# Side-chain changes in an antibody Fv against a VRR-NUC domain-containing protein

Charged side chains are comfortable in water, so a binder that covers them must repay the hydration they lose. That is the problem posed by this largely helical site, where acidic, basic and nonpolar residues lie close together. The target is a VRR-NUC domain-containing protein from Hyphomicrobiales.

Target sequence: METRIVNDIPEWRYQAAVIARLHALEDDGYPLTCAGDMNRAKRSRRERMEAKVTGLTAGEPDVRVYVTGGVLLSIEVKTPTGSRSKNQKDRHKKLTDLGFIVITAKAATPEELADEVERIVRSYL

Starting Fv: VH: QVQLVQSGAEVKKPGASVKVSCKASGYTFTNYYINWMRQAPGQGLEWMGWIFPQFGRTTYADKFQGRVTFTLDTSISTAYMELSRLRSDDTAVYYCARLVQTPSSKPDSAIWGQGTLVTVSS VL: DVVMTQSPLSLPVTLGQPASISCRSSQSLEGKYGKKYLHWYLQKPGQSPQLLIYEGSKRASGVPDRFSGSGSGTDFTLKISRVEAEDVGVYYCMQDLYGRPTFGQGTKLEIK

The predicted pose of the binder on its target:
Amino acid sequence: METRIVNDIPEWRYQAAVIARLHALEDDGYPLTCAGDMNRAKRSRRERMEAKVTGLTAGEPDVRVYVTGGVLLSIEVKTPTGSRSKNQKDRHKKLTDLGFIVITAKAATPEELADEVERIVRSYL
Amino acid sequence: QVQLVQSGAEVKKPGASVKVSCKASGYTFTNYYINWMRQAPGQGLEWMGWIFPQFGRTTYADKFQGRVTFTLDTSISTAYMELSRLRSDDTAVYYCARLVQTPSSKPDSAIWGQGTLVTVSS
Amino acid sequence: DVVMTQSPLSLPVTLGQPASISCRSSQSLEGKYGKKYLHWYLQKPGQSPQLLIYEGSKRASGVPDRFSGSGSGTDFTLKISRVEAEDVGVYYCMQDLYGRPTFGQGTKLEIK
């Protein structure tokens, strides 16, 4: 058995695979749509100030899935070695205390993560 | 080794209920749907619905809505199917399965339980 | 629900000869980008079904290459290039479009 020590695939590749999968489901007629953001995007000082004053919030889940019946799924995508930061834990708690569904999804590869998110999202259809 | 092992055969009278168990091993139980199918003697396969163990969400085929209930005991990686108000035409072999889901990054993920014969006779 | 129609329903075959099974759906099982929501299972006598072909043409692990799947849209075909005794059983196509699977009626393959 071989133990993996290092993950070289950046998190944005994982998020991209998830978004691509959700778009494919939407295109195939599934009653959902999604939006992602780049909360961790590299920003200039001016861009950071503008983002903050217009509402960029530390720890906000990167993917939102809007599902038939008025259901919103907020999904935090993690690499296989990743874990939630304190900001993410605090933000997720605020969202769940308000009654929103927040999911952390983690898998070994981007395609396996897309499979996992698809399984989760389908369970709300 | 991925396995689904079901409870043993049952004989029931019309009007009764039956509860079939499906114990999973060899994989992360909460990550995959458990589908339920049945097959009447000499007949084809009929999908009854699924449960997603991670959240306990269910979908039932229209034909069984109101008579079937799927439940879980995640501490022992077990799913249950209960069918109520049994009729003689509910006599069938009942299967639990992880069906292949499209798309799949792991092509050998589908597995069926061994089946549970439920006989309903007066 | 999507209706799946198989033909033939009974298929007697001489050992070593090819076999072909057709499956037609009431609506397209092909997504916008070519994804195929169609799968084939074999139920050998006295056994549970086992996956043979997924996503129209992909062989499941351990399935011999004499089994092949093809087709698109509403029309799909399973072929066995050379039937062996172990291939006896009932073959089912299944669709999983939108997460509510339905099966064809089954094709019983027998050695004559």

All structures and binding effects here are computed estimates, and none has been tested experimentally. Residues are numbered sequentially along each chain, without an antibody numbering scheme. Each mutant is compared with the template, meaning the best design so far.

## 1. Light-chain Tyr33→Trp

Q: What impact does light-chain Tyr33→Trp have on binding strength?

A: Predicted binding strength decreases. In the template, this CDR-L1 tyrosine lies against target Asp27 and hydrogen-bonds to it. Tryptophan is larger and lacks the hydroxyl, which may spoil that fit, but the mutant has no reliable modeled pose to check.

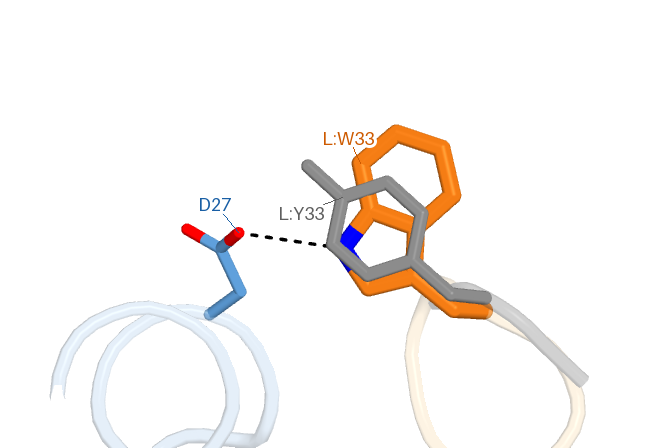
Light-chain Tyr33→Trp beside target Asp27, with the old side chain gray, the new one orange and target residues blue. The close-ups each come from a single predicted structure, whose polar contacts are dashed; the discussion ignores those that don't recur across predictions.

## 2. Light-chain Gly99→Leu

Q: After light-chain Gly99→Leu, how well does the Fv bind?

A: Less well than before, the prediction suggests. This CDR-L3 glycine only grazes target Arg122, and the mutant cannot be placed on the target with confidence. Leucine may need more room, or may resist a backbone conformation that glycine allows.

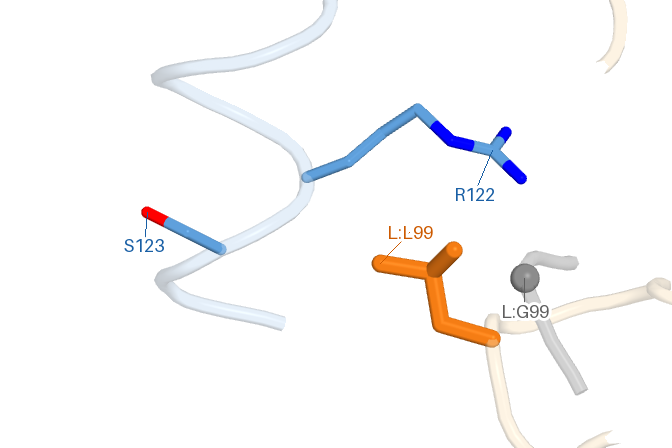
Light-chain Gly99→Leu with target Arg122 and Ser123.

## 3. Light-chain Leu97→Thr

Q: What does light-chain Leu97→Thr do to the interaction with the target?

A: It is predicted to loosen it. The CDR-L3 leucine makes only marginal contact with target Tyr30, and the mutant's binding geometry is uncertain, so the contacts do not explain the loss.

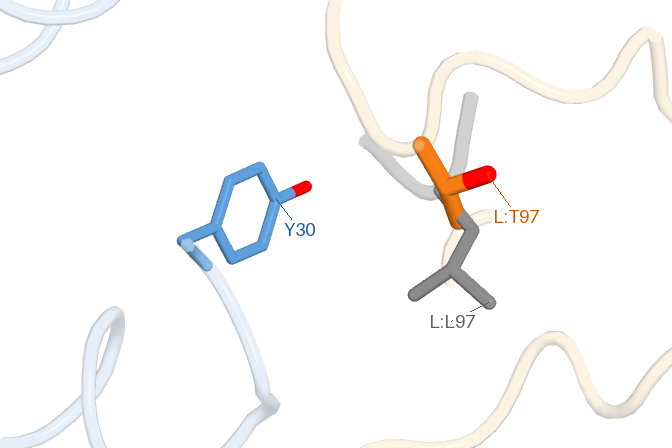
Light-chain Leu97→Thr with target Tyr30.

## 4. Heavy-chain Tyr33→Phe

Q: Which word fits the binding of the heavy-chain Tyr33→Phe mutant: stronger or weaker?

A: Stronger, as modeled. The CDR-H1 tyrosine rests against target Arg119, Arg122 and Ser123 and hydrogen-bonds to the backbone of Arg119 and Ser123. Phenylalanine gives up those bonds but keeps the packing, while heavy-chain Phe55 gains contact with target Tyr124. The hydroxyl's bonds may not have repaid the cost of taking it out of water. This mutant becomes the template.

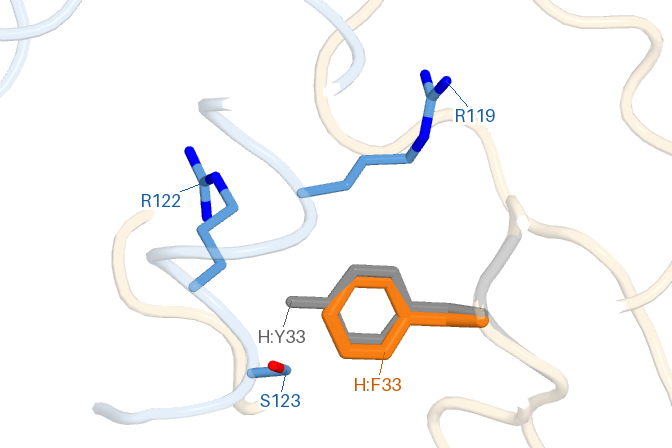
Heavy-chain Tyr33→Phe with target Arg119, Arg122 and Ser123.

## 5. Light-chain Lys32→Asn

Q: Is the light-chain Lys32→Asn mutant predicted to bind more strongly?

A: No, it is predicted to bind far more weakly. The CDR-L1 lysine lies along target Asp27, and its backbone hydrogen-bonds to target Asp28. No dependable pose emerges with asparagine. A long, positive side chain plausibly suits this acidic patch better than a short, neutral one.

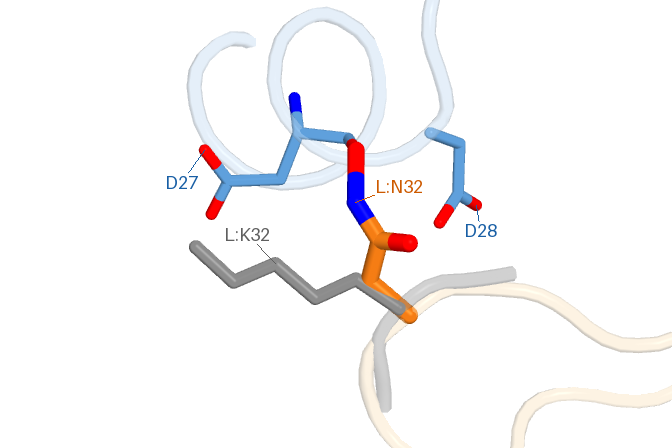
Light-chain Lys32→Asn with target Asp27 and Asp28.

## 6. Heavy-chain Asn31→Lys

Q: How does heavy-chain Asn31→Lys affect binding strength?

A: Computed binding strength increases. The CDR-H1 asparagine hydrogen-bonds to target Arg119 through its own backbone. Lysine keeps that bond, packs against target Glu116, forms a salt bridge with it, and hydrogen-bonds to the backbone of target Lys106. Its reach and charge appear to put an underused position to work. The change is carried forward.

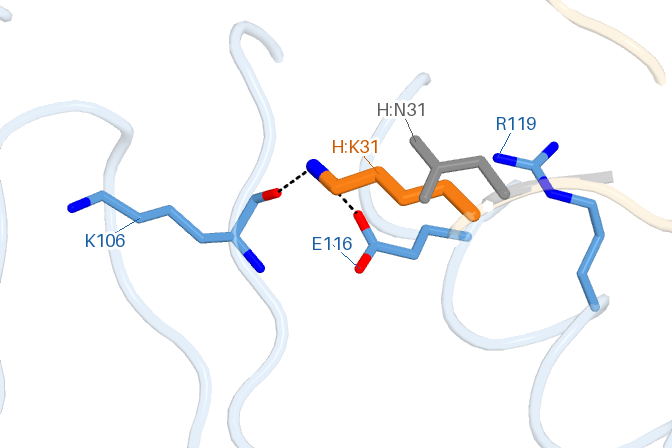
Heavy-chain Asn31→Lys with target Lys106, Glu116 and Arg119.

## 7. Heavy-chain Pro103→Tyr

Q: How well does the Fv bind after heavy-chain Pro103→Tyr?

A: It is expected to bind better than before. The CDR-H3 proline touches only target Arg21. Tyrosine spreads across target Arg21, Ala24 and Leu25, hydrogen-bonding to Asp28 with its side chain and to Arg21 with its backbone. Light-chain Tyr98 also picks up contact with target Gly29. A broad ring with a polar tip seems well matched to a helix that offers nonpolar surface beside a carboxylate. This mutant is the new template.

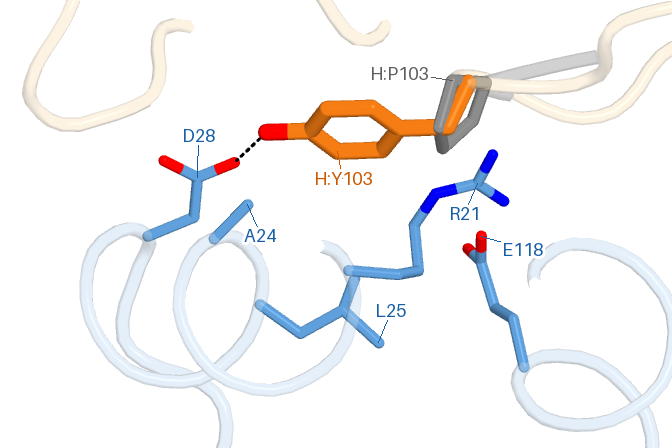
Heavy-chain Pro103→Tyr with target Arg21, Ala24, Leu25, Asp28 and Glu118.

## 8. Heavy-chain Phe55→Pro

Q: What happens to the interaction with heavy-chain Phe55→Pro?

A: The modeled interaction loosens. The CDR-H2 phenylalanine covers a hydrophobic patch formed by target Ile103, Ile120 and Tyr124, whereas proline makes no consistent contact with the target. It is probably too compact to reach the patch and may also distort the loop.

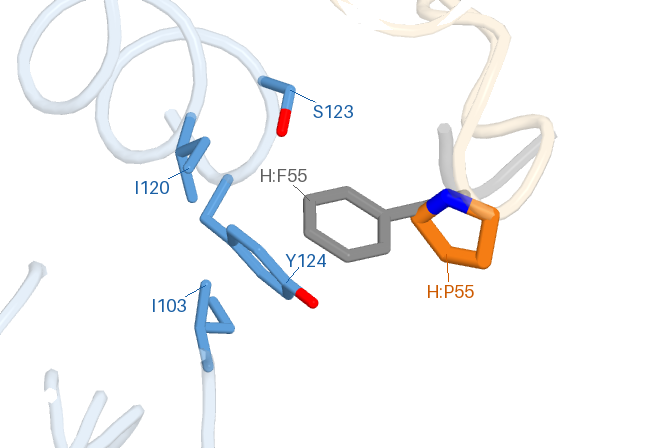
Heavy-chain Phe55→Pro with target Ile103, Ile120, Ser123 and Tyr124.

## 9. Heavy-chain Gln54→Met

Q: Is binding stronger or weaker with heavy-chain Gln54→Met?

A: Neither; predicted binding is about equal. The CDR-H2 glutamine brushes target Ile103 and Ile120, and methionine settles against Ile120. That added nonpolar contact brings no clear benefit, so the template keeps glutamine.

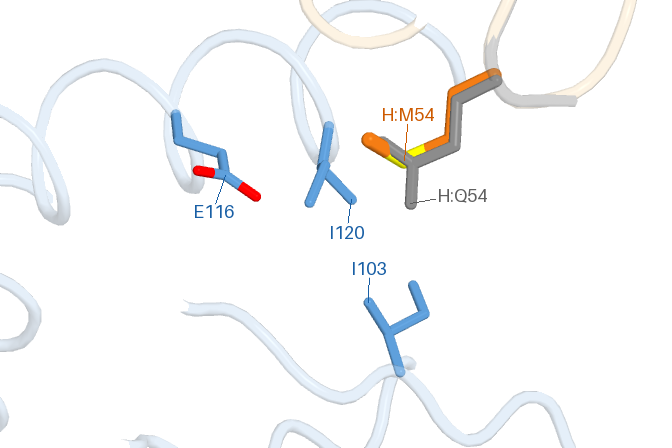
Heavy-chain Gln54→Met with target Ile103, Glu116 and Ile120.

## 10. Light-chain Tyr37→Met

Q: Is the light-chain Tyr37→Met mutant expected to bind more strongly?

A: No, its computed binding is weaker. The CDR-L1 tyrosine hydrogen-bonds to target Asp28 and packs against both Asp28 and Tyr30. Methionine retains only the packing with Asp28.

Nearby, heavy-chain Tyr103 trades contact with target Ala24 for Glu118, and light-chain Tyr98 loses its contact with target Gly29 and its backbone hydrogen bond to target Tyr30. The original tyrosine may therefore help position its neighbors.

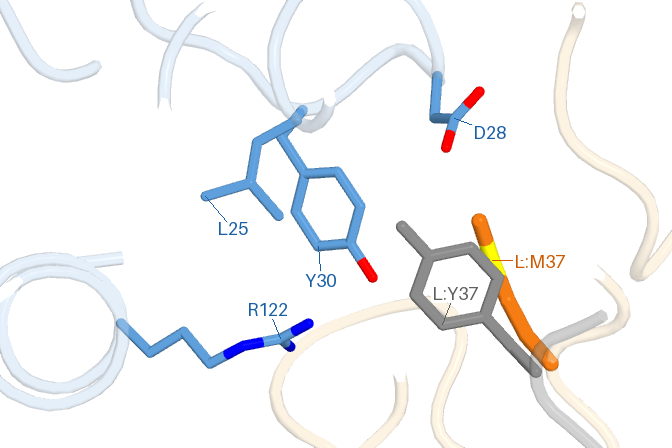
Light-chain Tyr37→Met with target Leu25, Asp28, Tyr30 and Arg122.

## 11. Light-chain Tyr37→Arg

Q: What is the impact of light-chain Tyr37→Arg on binding strength?

A: Predicted binding strength falls sharply. Arginine replaces the tyrosine's hydrogen bond and packing with salt bridges to target Asp28 and Glu118, but it also brings positive charge close to target Arg122. Although light-chain Tyr33 gains contact with target Ala24, heavy-chain Tyr103 loses target Ala24 and Leu25, and heavy-chain Gln101 loses target Arg122. Repulsion and disturbed packing likely outweigh the new salt bridges.

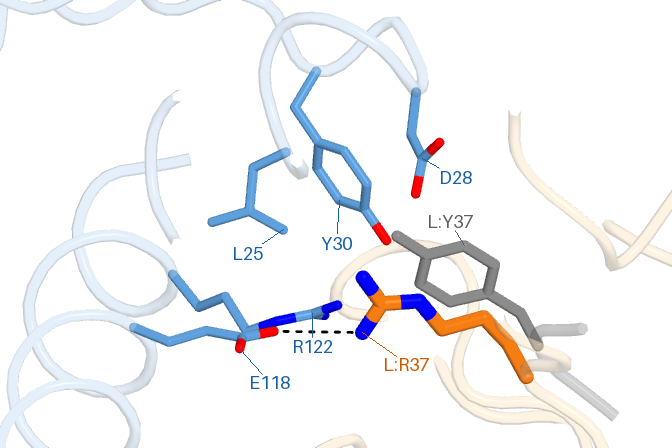
Light-chain Tyr37→Arg with target Leu25, Asp28, Tyr30, Glu118 and Arg122.

## 12. Light-chain Asp96→Leu

Q: After light-chain Asp96→Leu, how well does the Fv bind?

A: Far less well, according to the prediction. This CDR-L3 aspartate hydrogen-bonds to target Arg122 through its backbone, and the mutant yields no trustworthy pose. Leucine has the same backbone atoms, so that bond alone does not explain the result. The carboxylate may support the loop or favor the nearby positive charge.

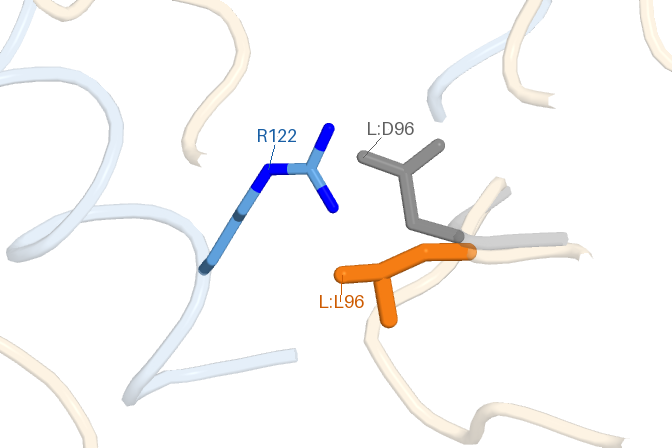
Light-chain Asp96→Leu, laid onto the template's pose, with target Arg122.

## 13. Heavy-chain Gln101→Glu

Q: What does heavy-chain Gln101→Glu do to the interaction?

A: It is predicted to tighten it. The CDR-H3 glutamine leans on target Arg122. Glutamate, nearly the same shape but negatively charged, packs against target Arg119 and forms salt bridges with both Arg119 and Arg122. Heavy-chain Ser105 also gains contact with target Glu111. Matching the arginines' charge without adding bulk is the likely benefit, and the change joins the template.

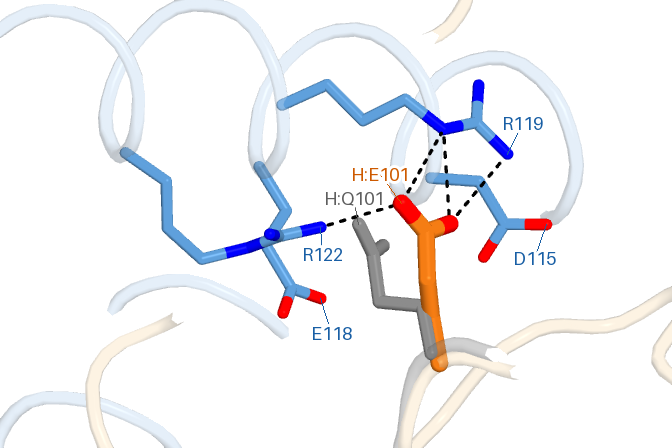
Heavy-chain Gln101→Glu with target Asp115, Glu118, Arg119 and Arg122.

## 14. Light-chain Tyr37→Met alongside heavy-chain Glu101

Q: With heavy-chain Glu101 now in the template, does light-chain Tyr37→Met make binding stronger or weaker?

A: Much weaker, as modeled. Methionine again keeps contact with target Asp28 but gives up the hydrogen bond to it and the packing against target Tyr30. Heavy-chain Tyr103 again exchanges target Ala24 for Glu118, and light-chain Tyr98 loses its backbone hydrogen bond to target Tyr30. This time heavy-chain Glu101 also loses its salt bridge to target Arg122, which may explain the larger penalty. Tyrosine stays.

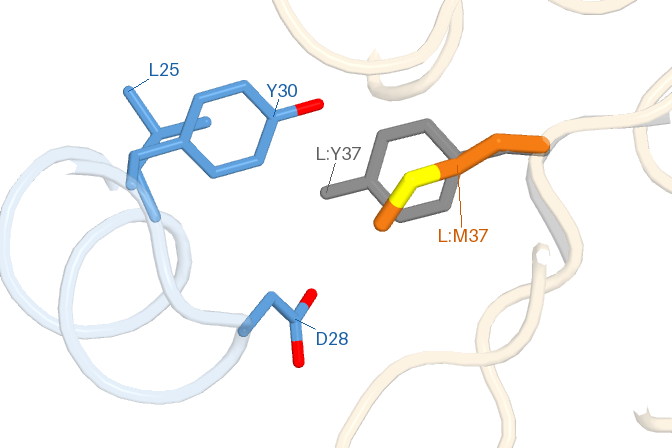
Light-chain Tyr37→Met with target Leu25, Asp28 and Tyr30.

## What this target wants from a binder

The best design is mutant 13, which combines heavy-chain Asn31→Lys, Tyr33→Phe, Gln101→Glu and Pro103→Tyr with the starting light chain. It is predicted to bind far better than the starting Fv, and its interface is modeled with confidence.

Final Fv: VH: QVQLVQSGAEVKKPGASVKVSCKASGYTFTKYFINWMRQAPGQGLEWMGWIFPQFGRTTYADKFQGRVTFTLDTSISTAYMELSRLRSDDTAVYYCARLVETYSSKPDSAIWGQGTLVTVSS VL: DVVMTQSPLSLPVTLGQPASISCRSSQSLEGKYGKKYLHWYLQKPGQSPQLLIYEGSKRASGVPDRFSGSGSGTDFTLKISRVEAEDVGVYYCMQDLYGRPTFGQGTKLEIK

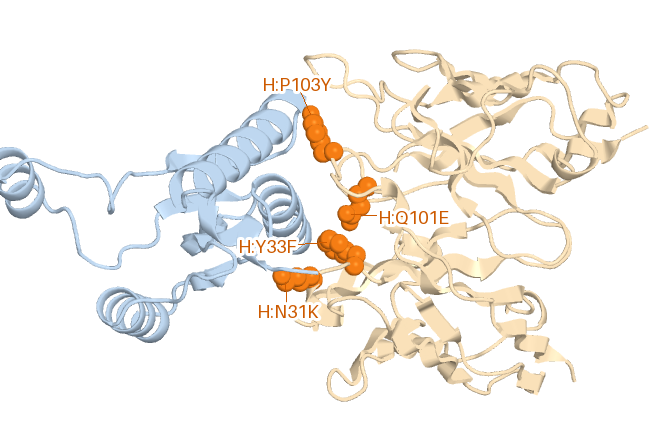
The whole final complex, with the target pale blue, the binder pale orange and side chains that differ from the start as orange spheres.

The predictions favor charges matched to their local partners: heavy-chain Lys31 and Lys106 opposite target Glu116 and Glu112, respectively, and heavy-chain Glu101 opposite target Arg119 and Arg122. Heavy-chain Ser105 and Arg57 add hydrogen bonds to target Asp115 and the backbone of target Ser123.

They also favor aromatic rings across the helices. Heavy-chain Tyr32, Phe33, Trp50 and Phe52 cover the target's Arg119 to Ser123 stretch, with phenylalanine preferred over tyrosine at position 33. Heavy-chain Phe55 covers the hydrophobic patch around target Ile120, and heavy-chain Tyr103 reaches from target Arg21 to Asp28.

On the light chain, the models prefer Lys32, Tyr33 and Tyr37 around target Asp27 and Asp28, with Tyr98 resting against target Gly29 and Tyr30. They also favor keeping light-chain Asp96, Leu97 and Gly99, despite their sparse contacts.

The predictions argue against removing well-packed rings, adding bulk at light-chain positions 33 and 99, and placing positive charge beside target Arg122, even when that charge makes salt bridges of its own.